The target is a response regulator receiver protein from Pseudodesulfovibrio.

Target sequence: MLIVIASPRSQQLGTFLAQLKRLKGCELVFAPTASATLEIVRTGAPAFAIIDEGLPDADPLKLVTDIMMVNAMVNTAVVSPLTDEEFHEASEGLGILAAIPPTPDEEDGKRIAEIFSRFV

Starting antibody Fv, with heavy (HC) and light (LC) chains each numbered sequentially: VH: QVQLVQSGAEVKKPGSSVKVSCKASGGTFYDYVISWVRQAPGQGLEYLGWIKPSLGDAKYNEKFKGRVTITADKSTSTAYMELSSLRSEDTAVYYCARGSNEYRDYFGLDYWGQGTMVTVSS VL: DVVMTQSPLSLPVTLGQPASISCRSSQSVQDFSGENYLYWFQQRPGQSPRRLIYKASNRASGVPDRFSGSGSGTDFTLKISRVEAEDVGVYYCMQAYGLLFTFGQGTKLEIK

Predicted complex (target, then binder):
């Protein structure tokens, strides 16, 4: 399965991403911009996208919206500093599987991998 | 062949609710986004909202101020639109419509149901 | 919200003559790759709407080749090269960019 990592700082996410790579058949592809992410979604049909904050060309929720326009079957998780309740309100109707804290650790990676495993 | 079959016409009193069904066939239910559109007599088309049945997540037109609820039942391949606190101006034909995964045009409204007339009168 | 404005709202046409309908959006409906999320629908009297054109210029399956769509960004046109009696009805544009969908007011095409 293909997972797109949309992040300007993917080198800093190593502990988190290591847990995702434990998913059977998992392949990570990295995109440093929203534009690059959307091209991968259009051509590669990934199963999942992880969307970090700080992309130079789109806010995370804007990118989720654009991903849905290109391929509504891609499942997303978004890095956000918001509480679960605040995030749910801000992201209503976007079909986002989970929020990820801004400094995700090993336990966050295990949690996201478990959530993704339900959709494979 | 894709088909969207809607529930029958309804007559309702102001202040009540209506729930219209839309049964999809001819493909997997999870591959679609199901949209709801209405048309008052002699008027244009008005978008109500959509649902992604795979997640049960819905997005609504803000004009309806929380009066519309869109749901899906995966086991029966059926989407529902419920409109509450009905007013006479809610008298309209209500349509369900869907896009197509094969063209990656999930929101393009490729296929339309036959429409359900909802009449709100005292 | 994106406002879609159609012109004209009423379009009487002589059989066999061309027809043209304009649709303008209050903001761009074009994505990063240049795709335009603009759609055209036909509604014949007493029928459900039928998709004619998707993503500005692509003719839907089963739609006669006398129908064509063009335009980008904010300005779009539906053309009928030769109007036939079966083309009577109301034509709607719709934008679908940003998951917030809006229709134009409709253009009623009549045979004069």
């Amino acid at each position: 399965m293909l997972i797109v990592i949309a992040s300007p700082r993917s080198q800093q996410l190593g502990t988190f991403l290591a847990q995702l790579k434990r998913l059977k058949g998992c392949e990570l592809v990295f995109a440093p911009t929203a534009s690059a992410t959307l091209e991968i979604v259009r051509t590669g049909a990934p199963a999942f996208a992880i969307i970090d904050e700080g992309l130079p060309d789109a806010d995370p929720l804007k990118l989720v919206t654009d991903i849905m326009m290109v391929n509504a079957m891609v499942n997303t998780a978004v890095v956000s500093p918001l509480t679960d309740e605040e995030f749910h309100e801000a992201s209503e109707g976007l079909g986002i599987l989970a929020a990820i804290p801004p400094t995700p650790d090993e336990e966050d990676g295990k949690r996201i991998a478990e959530i993704f495993s339900r959709f494979v | 062949q894709v088909q969207l079959v809607q529930s029958g016409a309804e007559v309702k009193k102001p202040g009540s609710s209506v729930k219209v069904s839309c049964k999809a066939s001819g493909g997997t239910f999870y591959d679609y986004v199901i949209s709801w559109v209405r048309q008052a007599p002699g008027q244009g088309l008005e978008y109500l909202g959509w649902i992604k049945p795979s997640l049960g997540d819905a997005k609504y037109n803000e004009k309806f101020k929380g009066r519309v609820t869109i749901t899906a039942d995966k086991s029966t391949s059926t989407a529902y639109m419920e409109l509450s606190s009905l007013r006479s101006e809610d008298t309209a034909v209500y349509y369900c419509a869907r896009g197509s995964n094969e063209y990656r045009d999930y929101f393009g409204l490729d296929y339309w149901g036959q429409g359900t007339m909802v009449t709100v009168s005292s | 919200d994106v406002v879609m404005t159609q012109s004209p709202l009423s379009l009487p046409v002589t059989l066999g003559q061309p027809a043209s309908i304009s649709c303008r959006s209050s903001q761009s409906v074009q994505d990063f790759s240049g795709e335009n999320y603009l759609y055209w629908f036909q509604q014949r009297p007493g029928q459900s709407p039928r998709r004619l054109i998707y993503k500005a210029s692509n003719r839907a399956s089963g739609v006669p080749d006398r129908f064509s769509g063009s335009g980008s960004g904010t300005d779009f046109t539906l053309k009928i090269s030769r109007v036939e009696a079966e083309d009577v009805g109301v034509y709607y544009c719709m934008q679908a960019y940003g998951l917030l969908f809006t229709f134009g007011q409709g253009t009623k095409l009549e045979i004069k």

All structures and shifts in binding described here are computational predictions, not experimental observations.

## Mutant 1

HC Asp57 lies against target Gly93 and Gly95 and hydrogen-bonds to the backbone of Leu94 and Gly95. What does HC D57N do?

Result: The change is predicted to strengthen binding greatly, and this mutant becomes the working design. Asn57 still touches both glycines but now bonds to the Gly93 backbone, while HC Lys52 gains contact with target Met73. Unlike aspartate, a neutral amide can donate a hydrogen bond, which probably suits this loop's backbone carbonyls.

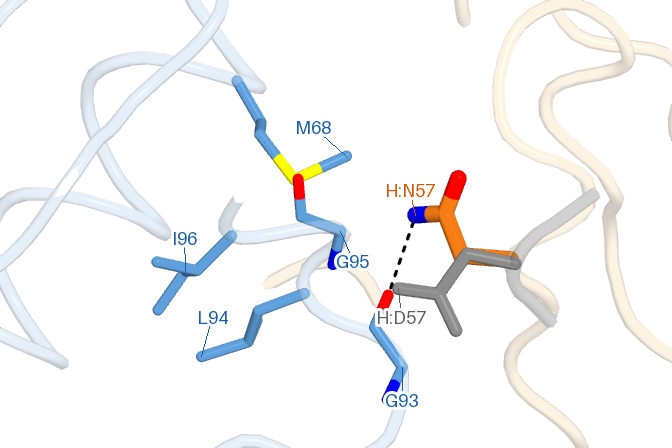
HC D57N beside target Gly93, Leu94 and Gly95, with the old side chain gray, the new one orange and target residues blue. Dashes in these pictures mark polar contacts in a single prediction; only those that persist from model to model count as bonds in the text.

## Mutant 2

HC Tyr106 hydrogen-bonds to target Asn71 and rests on Asn71, Ala72 and Met73. LC Gly98 grazes target Thr65 and Met69. How does HC Y106A + LC G98A fare?

Result: It scores far below the working design and cannot be placed reliably on the target. Losing the tyrosine's contacts is a plausible cause, though the added methyl at LC position 98 may also matter.

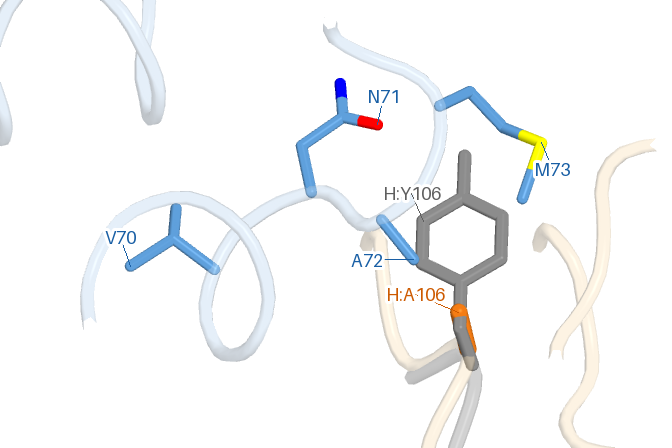
HC Y106A, overlaid on the earlier pose, near target Asn71, Ala72 and Met73.

## Mutant 3

HC Asp31 only brushes target Met73, as LC Ser33 does target Arg42. What follows from HC D31Y + LC S33I?

Result: The mutant is predicted to bind much more weakly and is set aside. No dependable binding geometry emerges. Both changes put larger, more hydrophobic groups at the rim, but the faint original contacts do not explain the drop.

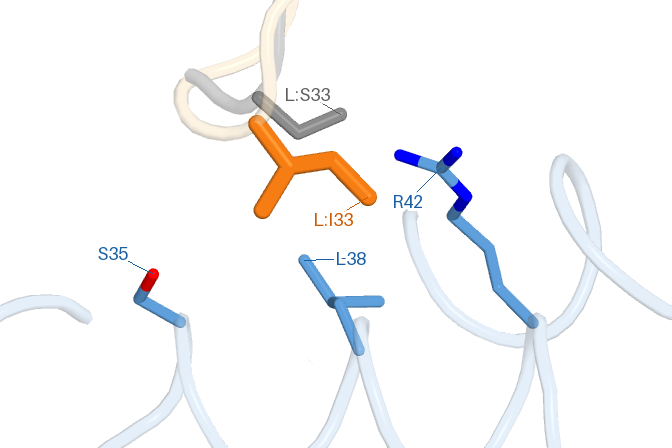
LC S33I with target Ser35, Leu38 and Arg42.

## Mutant 4

LC Ser33 lightly touches target Arg42, and LC Phe101 has no consistent target contact. How does LC S33Q + LC F101L compare with the working design?

Result: It underperforms badly in silico, and its placement is uncertain. Glutamine might crowd the rim, or Phe101 might support the antibody's own loops; the pair cannot distinguish these possibilities.

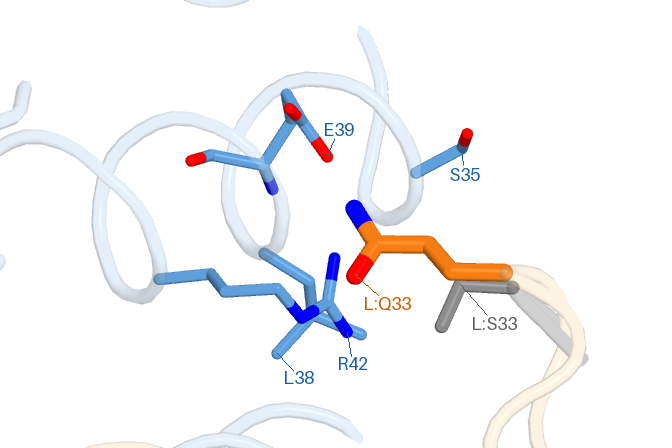
LC S33Q, superimposed on the earlier pose, near target Leu38, Glu39 and Arg42.

## Mutant 5

HC Lys52 hydrogen-bonds to the backbone of target Ala72 and leans on Met73. HC Phe107 sits against target Met68, Met69 and Ala72. What is the effect of HC K52W + HC F107V?

Result: The pair is predicted to be very harmful and is not kept. The model finds no convincing arrangement. Tryptophan probably cannot reproduce lysine's bond, and valine would cover less of the methionine patch.

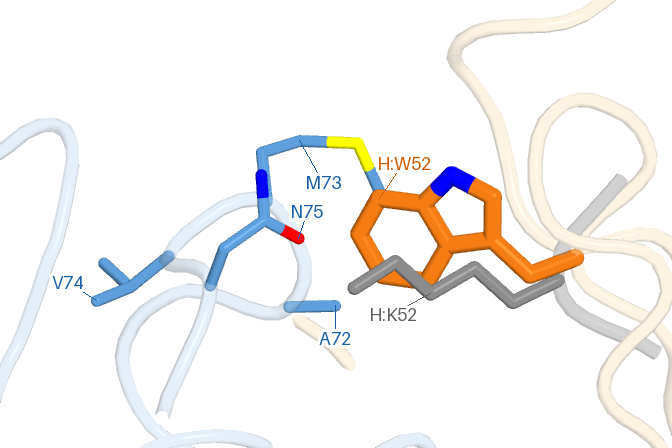
HC K52W, placed on the earlier pose, beside target Ala72, Met73 and Asn75.

## Mutant 6

HC Tyr106 spans target Asn71 to Met73 and bonds to Asn71, while LC Leu99 nestles against target Thr65, Met68 and Met69. What happens with HC Y106T + LC L99M?

Result: The mutant scores far below the working design, with no trustworthy structure for the complex. Threonine may be too short to reach Asn71, and flexible methionine may fit less snugly than leucine.

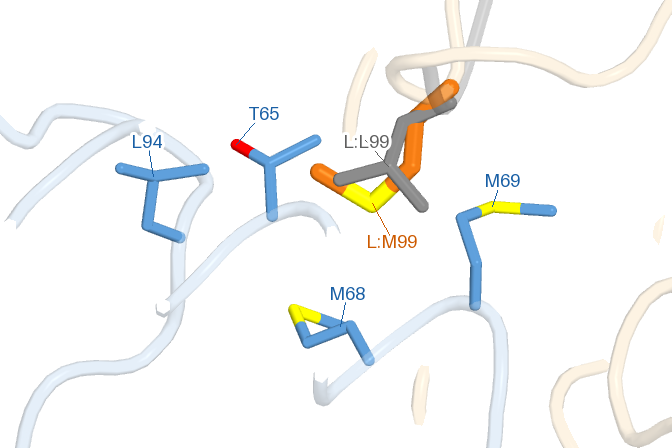
LC L99M among target Thr65, Met68, Met69 and Leu94.

## Mutant 7

HC Asp31 makes only glancing contact with target Met73. What does HC D31V do alone?

Result: It is predicted to weaken binding sharply, so aspartate stays. Valine grazes Met73 too, but HC Lys52 loses its contact with that residue. The aspartate may therefore act indirectly, perhaps by helping to position the lysine.

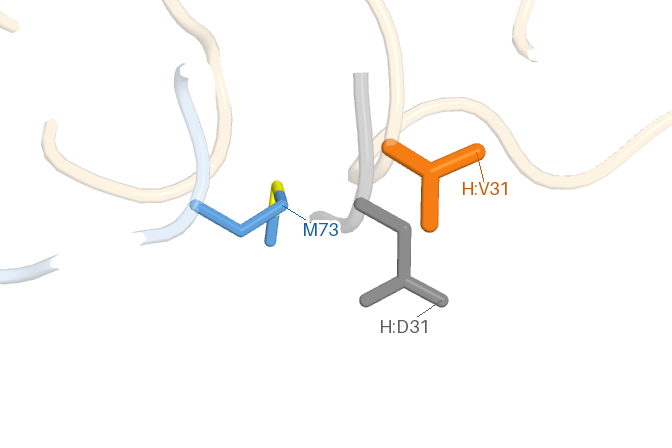
HC D31V next to target Met73.

## Mutant 8

HC Lys52 bonds to the backbone of target Ala72 and touches Met73. How does HC K52W fare by itself?

Result: It falls far below the working design in silico, and no reliable pose is found. This change alone is thus enough for a loss like that of mutant 5. A rigid, bulky ring seems a poor substitute for a slender, positively charged hydrogen-bond donor.

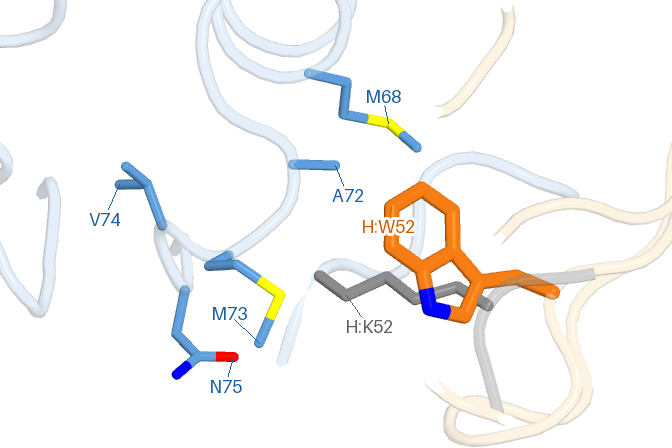
HC K52W with target Met68, Ala72, Met73 and Asn75.

## Mutant 9

HC Lys52 engages target Ala72 and Met73, whereas LC Asp31 has no stable target contact in the working design. What comes of HC K52I + LC D31W?

Result: Predicted binding is much weaker, and neither change is retained. The geometry is unresolved, but isoleucine's side chain cannot hydrogen-bond to Ala72, which may explain the loss. The tryptophan's share is unknown.

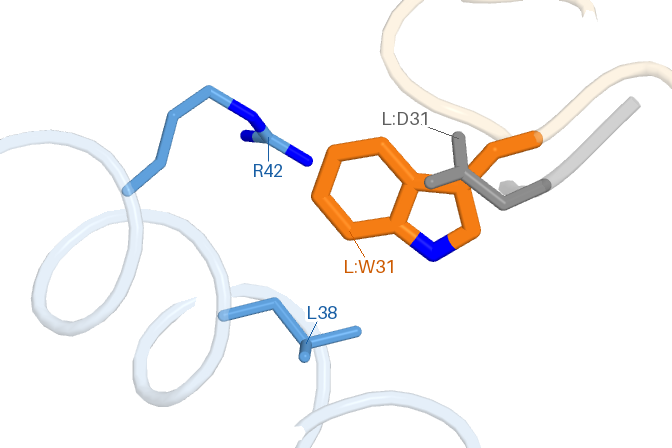
LC D31W, overlaid on the earlier pose, near target Leu38 and Arg42.

## Mutant 10

HC Trp50 presses against target Met68, and HC Tyr106 bonds to target Asn71 while covering Ala72 and Met73. How does HC W50V + HC Y106L perform?

Result: It greatly underperforms the working design in silico, without settling into a credible pose. Removing both rings probably costs packing on Met68 and the bond to Asn71, though the two effects cannot be separated.

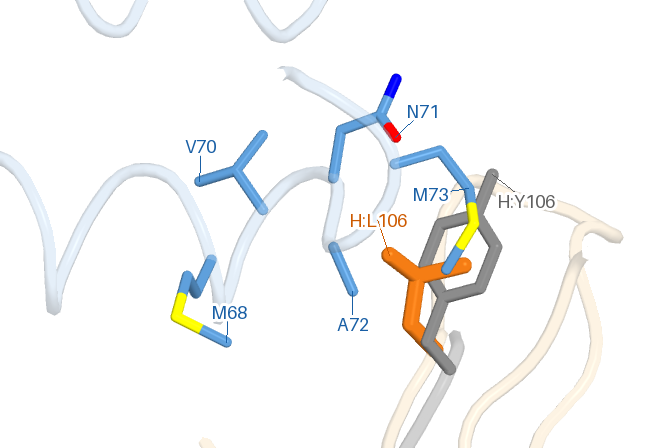
HC Y106L, superimposed on the earlier pose, beside target Asn71, Ala72 and Met73.

## Mutant 11

HC Lys52 contacts the target's Ala72 backbone and Met73, and LC Ala96 skims target Met69. What does HC K52R + LC A96S do?

Result: The pair is predicted to be harmless, scoring about level with the working design, which stays unchanged. Arginine preserves both contacts and adds a hydrogen bond to target Asn75, while serine still skims Met69. A long, positive donor appears sufficient at HC position 52, and the extra bond brings no evident net gain.

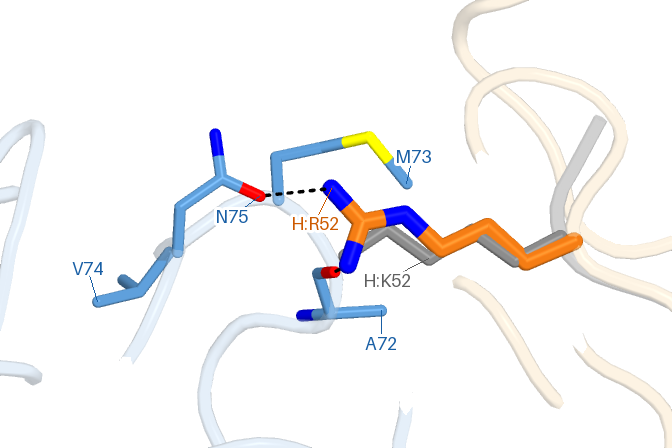
HC K52R beside target Ala72, Met73 and Asn75.

## Mutant 12

HC Asp31 brushes target Met73, and HC Tyr106 lies along target Asn71 to Met73, bonding to Asn71. What about HC D31F + HC Y106F?

Result: The mutant is predicted to bind far more weakly and is dropped. Phe31 now rests on Met73, and HC Lys52 loses that contact, as in mutant 7. Phe106 keeps the ring's packing but lacks the bond to Asn71. Either loss could be responsible.

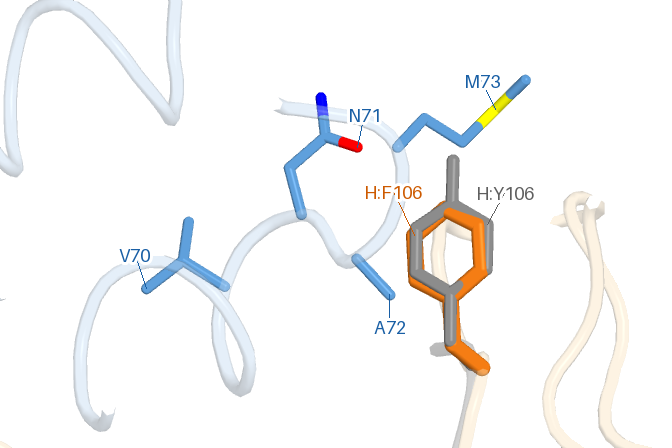
HC Y106F with target Asn71, Ala72 and Met73.

## Mutant 13

HC Lys52 meets target Ala72 and Met73, while LC Tyr37 lies against target Met69. Where does HC K52V + LC Y37M rank?

Result: It scores far below the working design, and its contacts cannot be assigned with confidence. Valine lacks lysine's reach and charge, which fits the other losses at that position, but the LC change is not tested alone.

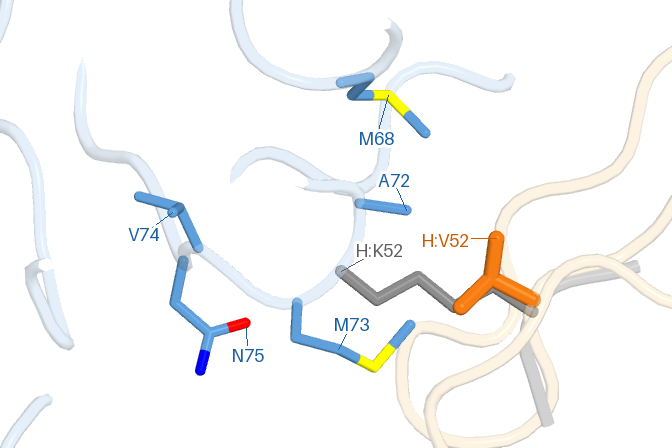
HC K52V, placed on the earlier pose, near target Ala72, Met73 and Asn75.

## Mutant 14

LC Phe32 rests against target Leu38. What is the effect of LC F32P?

Result: The change is predicted to be severely harmful, so phenylalanine remains. No well-defined complex emerges. Proline removes the aromatic ring and restricts the backbone, so lost packing and a distorted loop are both plausible causes.

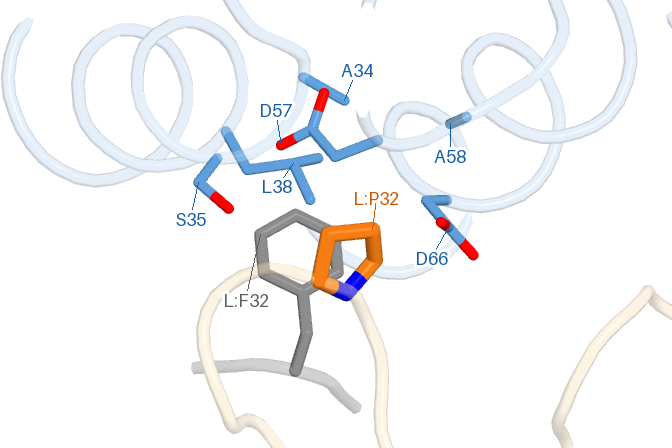
LC F32P near target Ser35, Leu38 and Asp66.

## Mutant 15

HC Tyr30 just reaches target Met73, and LC Tyr37 sits on target Met69. How does HC Y30S + LC Y37I fare?

Result: It outperforms the working design in silico and replaces it. Ser30 grazes Met73, and Ile37 only brushes Met69. Elsewhere, HC Lys52 gains packing against target Ala72, and LC Phe32 against target Asp66. Smaller side chains may let these neighbors settle closer, although neither change can be credited individually.

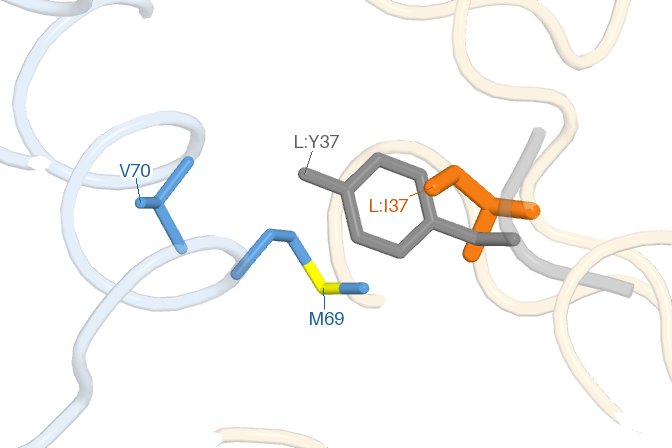
LC Y37I beside target Met69 and Val70.

## Mutant 16

HC Leu55 touches target Gly95, Leu97 and Phe119. HC Tyr106 bonds to target Asn71 and covers Asn71 to Met73. What follows from HC L55V + HC Y106Q?

Result: The mutant is predicted to bind more tightly and becomes the working design. Val55 keeps Gly95 and Leu97 but releases Phe119. Gln106 gives up Met73, retains the Asn71 bond and the packing on Asn71 and Ala72, and adds a bond to the Ala72 backbone.

HC Arg104 gains bonds to the backbone of target Val41 and Gly44, and LC Tyr97 now lies on target Met69. Meanwhile, HC Phe107 loses Met69, and HC Lys52 loses its packing on Ala72. The added hydrogen bonds may outweigh the lost packing, but the gain belongs to the pair.

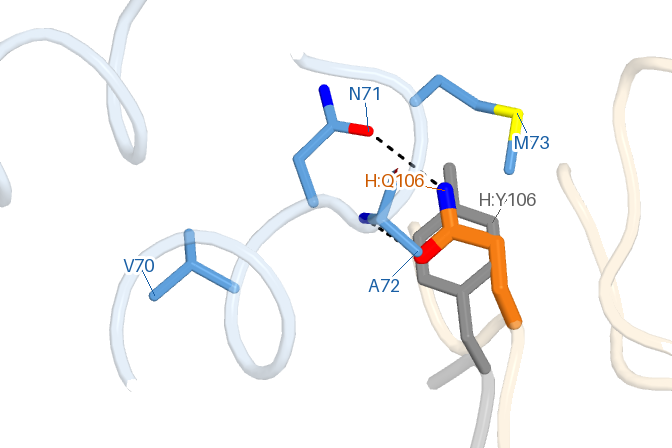
HC Y106Q with target Asn71, Ala72 and Met73.

## What the predictions favor

The best design carries HC Y30S + HC L55V + HC D57N + HC Y106Q + LC Y37I and is predicted to bind far more tightly than the starting antibody.

Final sequence: VH: QVQLVQSGAEVKKPGSSVKVSCKASGGTFSDYVISWVRQAPGQGLEYLGWIKPSVGNAKYNEKFKGRVTITADKSTSTAYMELSSLRSEDTAVYYCARGSNEYRDQFGLDYWGQGTMVTVSS VL: DVVMTQSPLSLPVTLGQPASISCRSSQSVQDFSGENILYWFQQRPGQSPRRLIYKASNRASGVPDRFSGSGSGTDFTLKISRVEAEDVGVYYCMQAYGLLFTFGQGTKLEIK

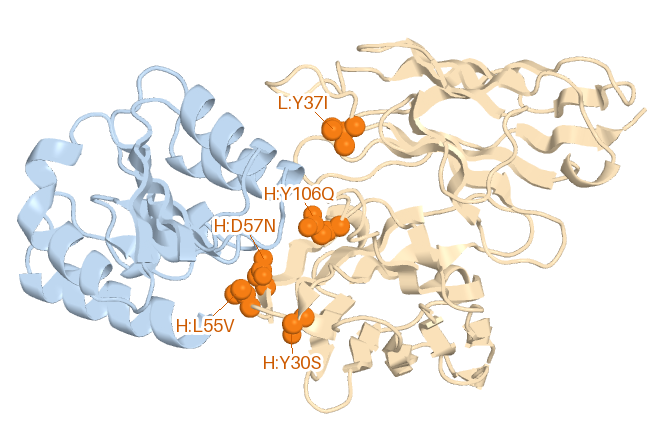
The whole final complex, with the target pale blue, the binder pale orange and side chains that differ from the start as orange spheres.

The predictions favor hydrogen-bond donors facing the target's exposed backbone. The clearest case is neutral asparagine at HC position 57, opposite target Gly93. HC position 52 suits lysine or arginine reaching target Ala72, and HC Arg104, though never varied, bonds to target Val41, Arg42 and Gly44. At HC position 106, glutamine and tyrosine both bond to target Asn71; the other substitutes all score poorly, though always alongside a second change.

Hydrophobic side chains supply the rest of the modelled interface. HC Trp50, HC Phe107, LC Tyr97 and LC Leu99 together cover target Met68 and Met69. LC Phe32 meets target Leu38, Asp66 and Val70, and HC Val55 meets target Gly95 and Leu97. More bulk is not always favored, since smaller residues are accepted at HC positions 30 and 55 and LC position 37.

The predictions argue against hydrophobic replacements for HC Lys52, proline at LC position 32, and hydrophobic replacements for HC Asp31, even though that aspartate hardly touches the target.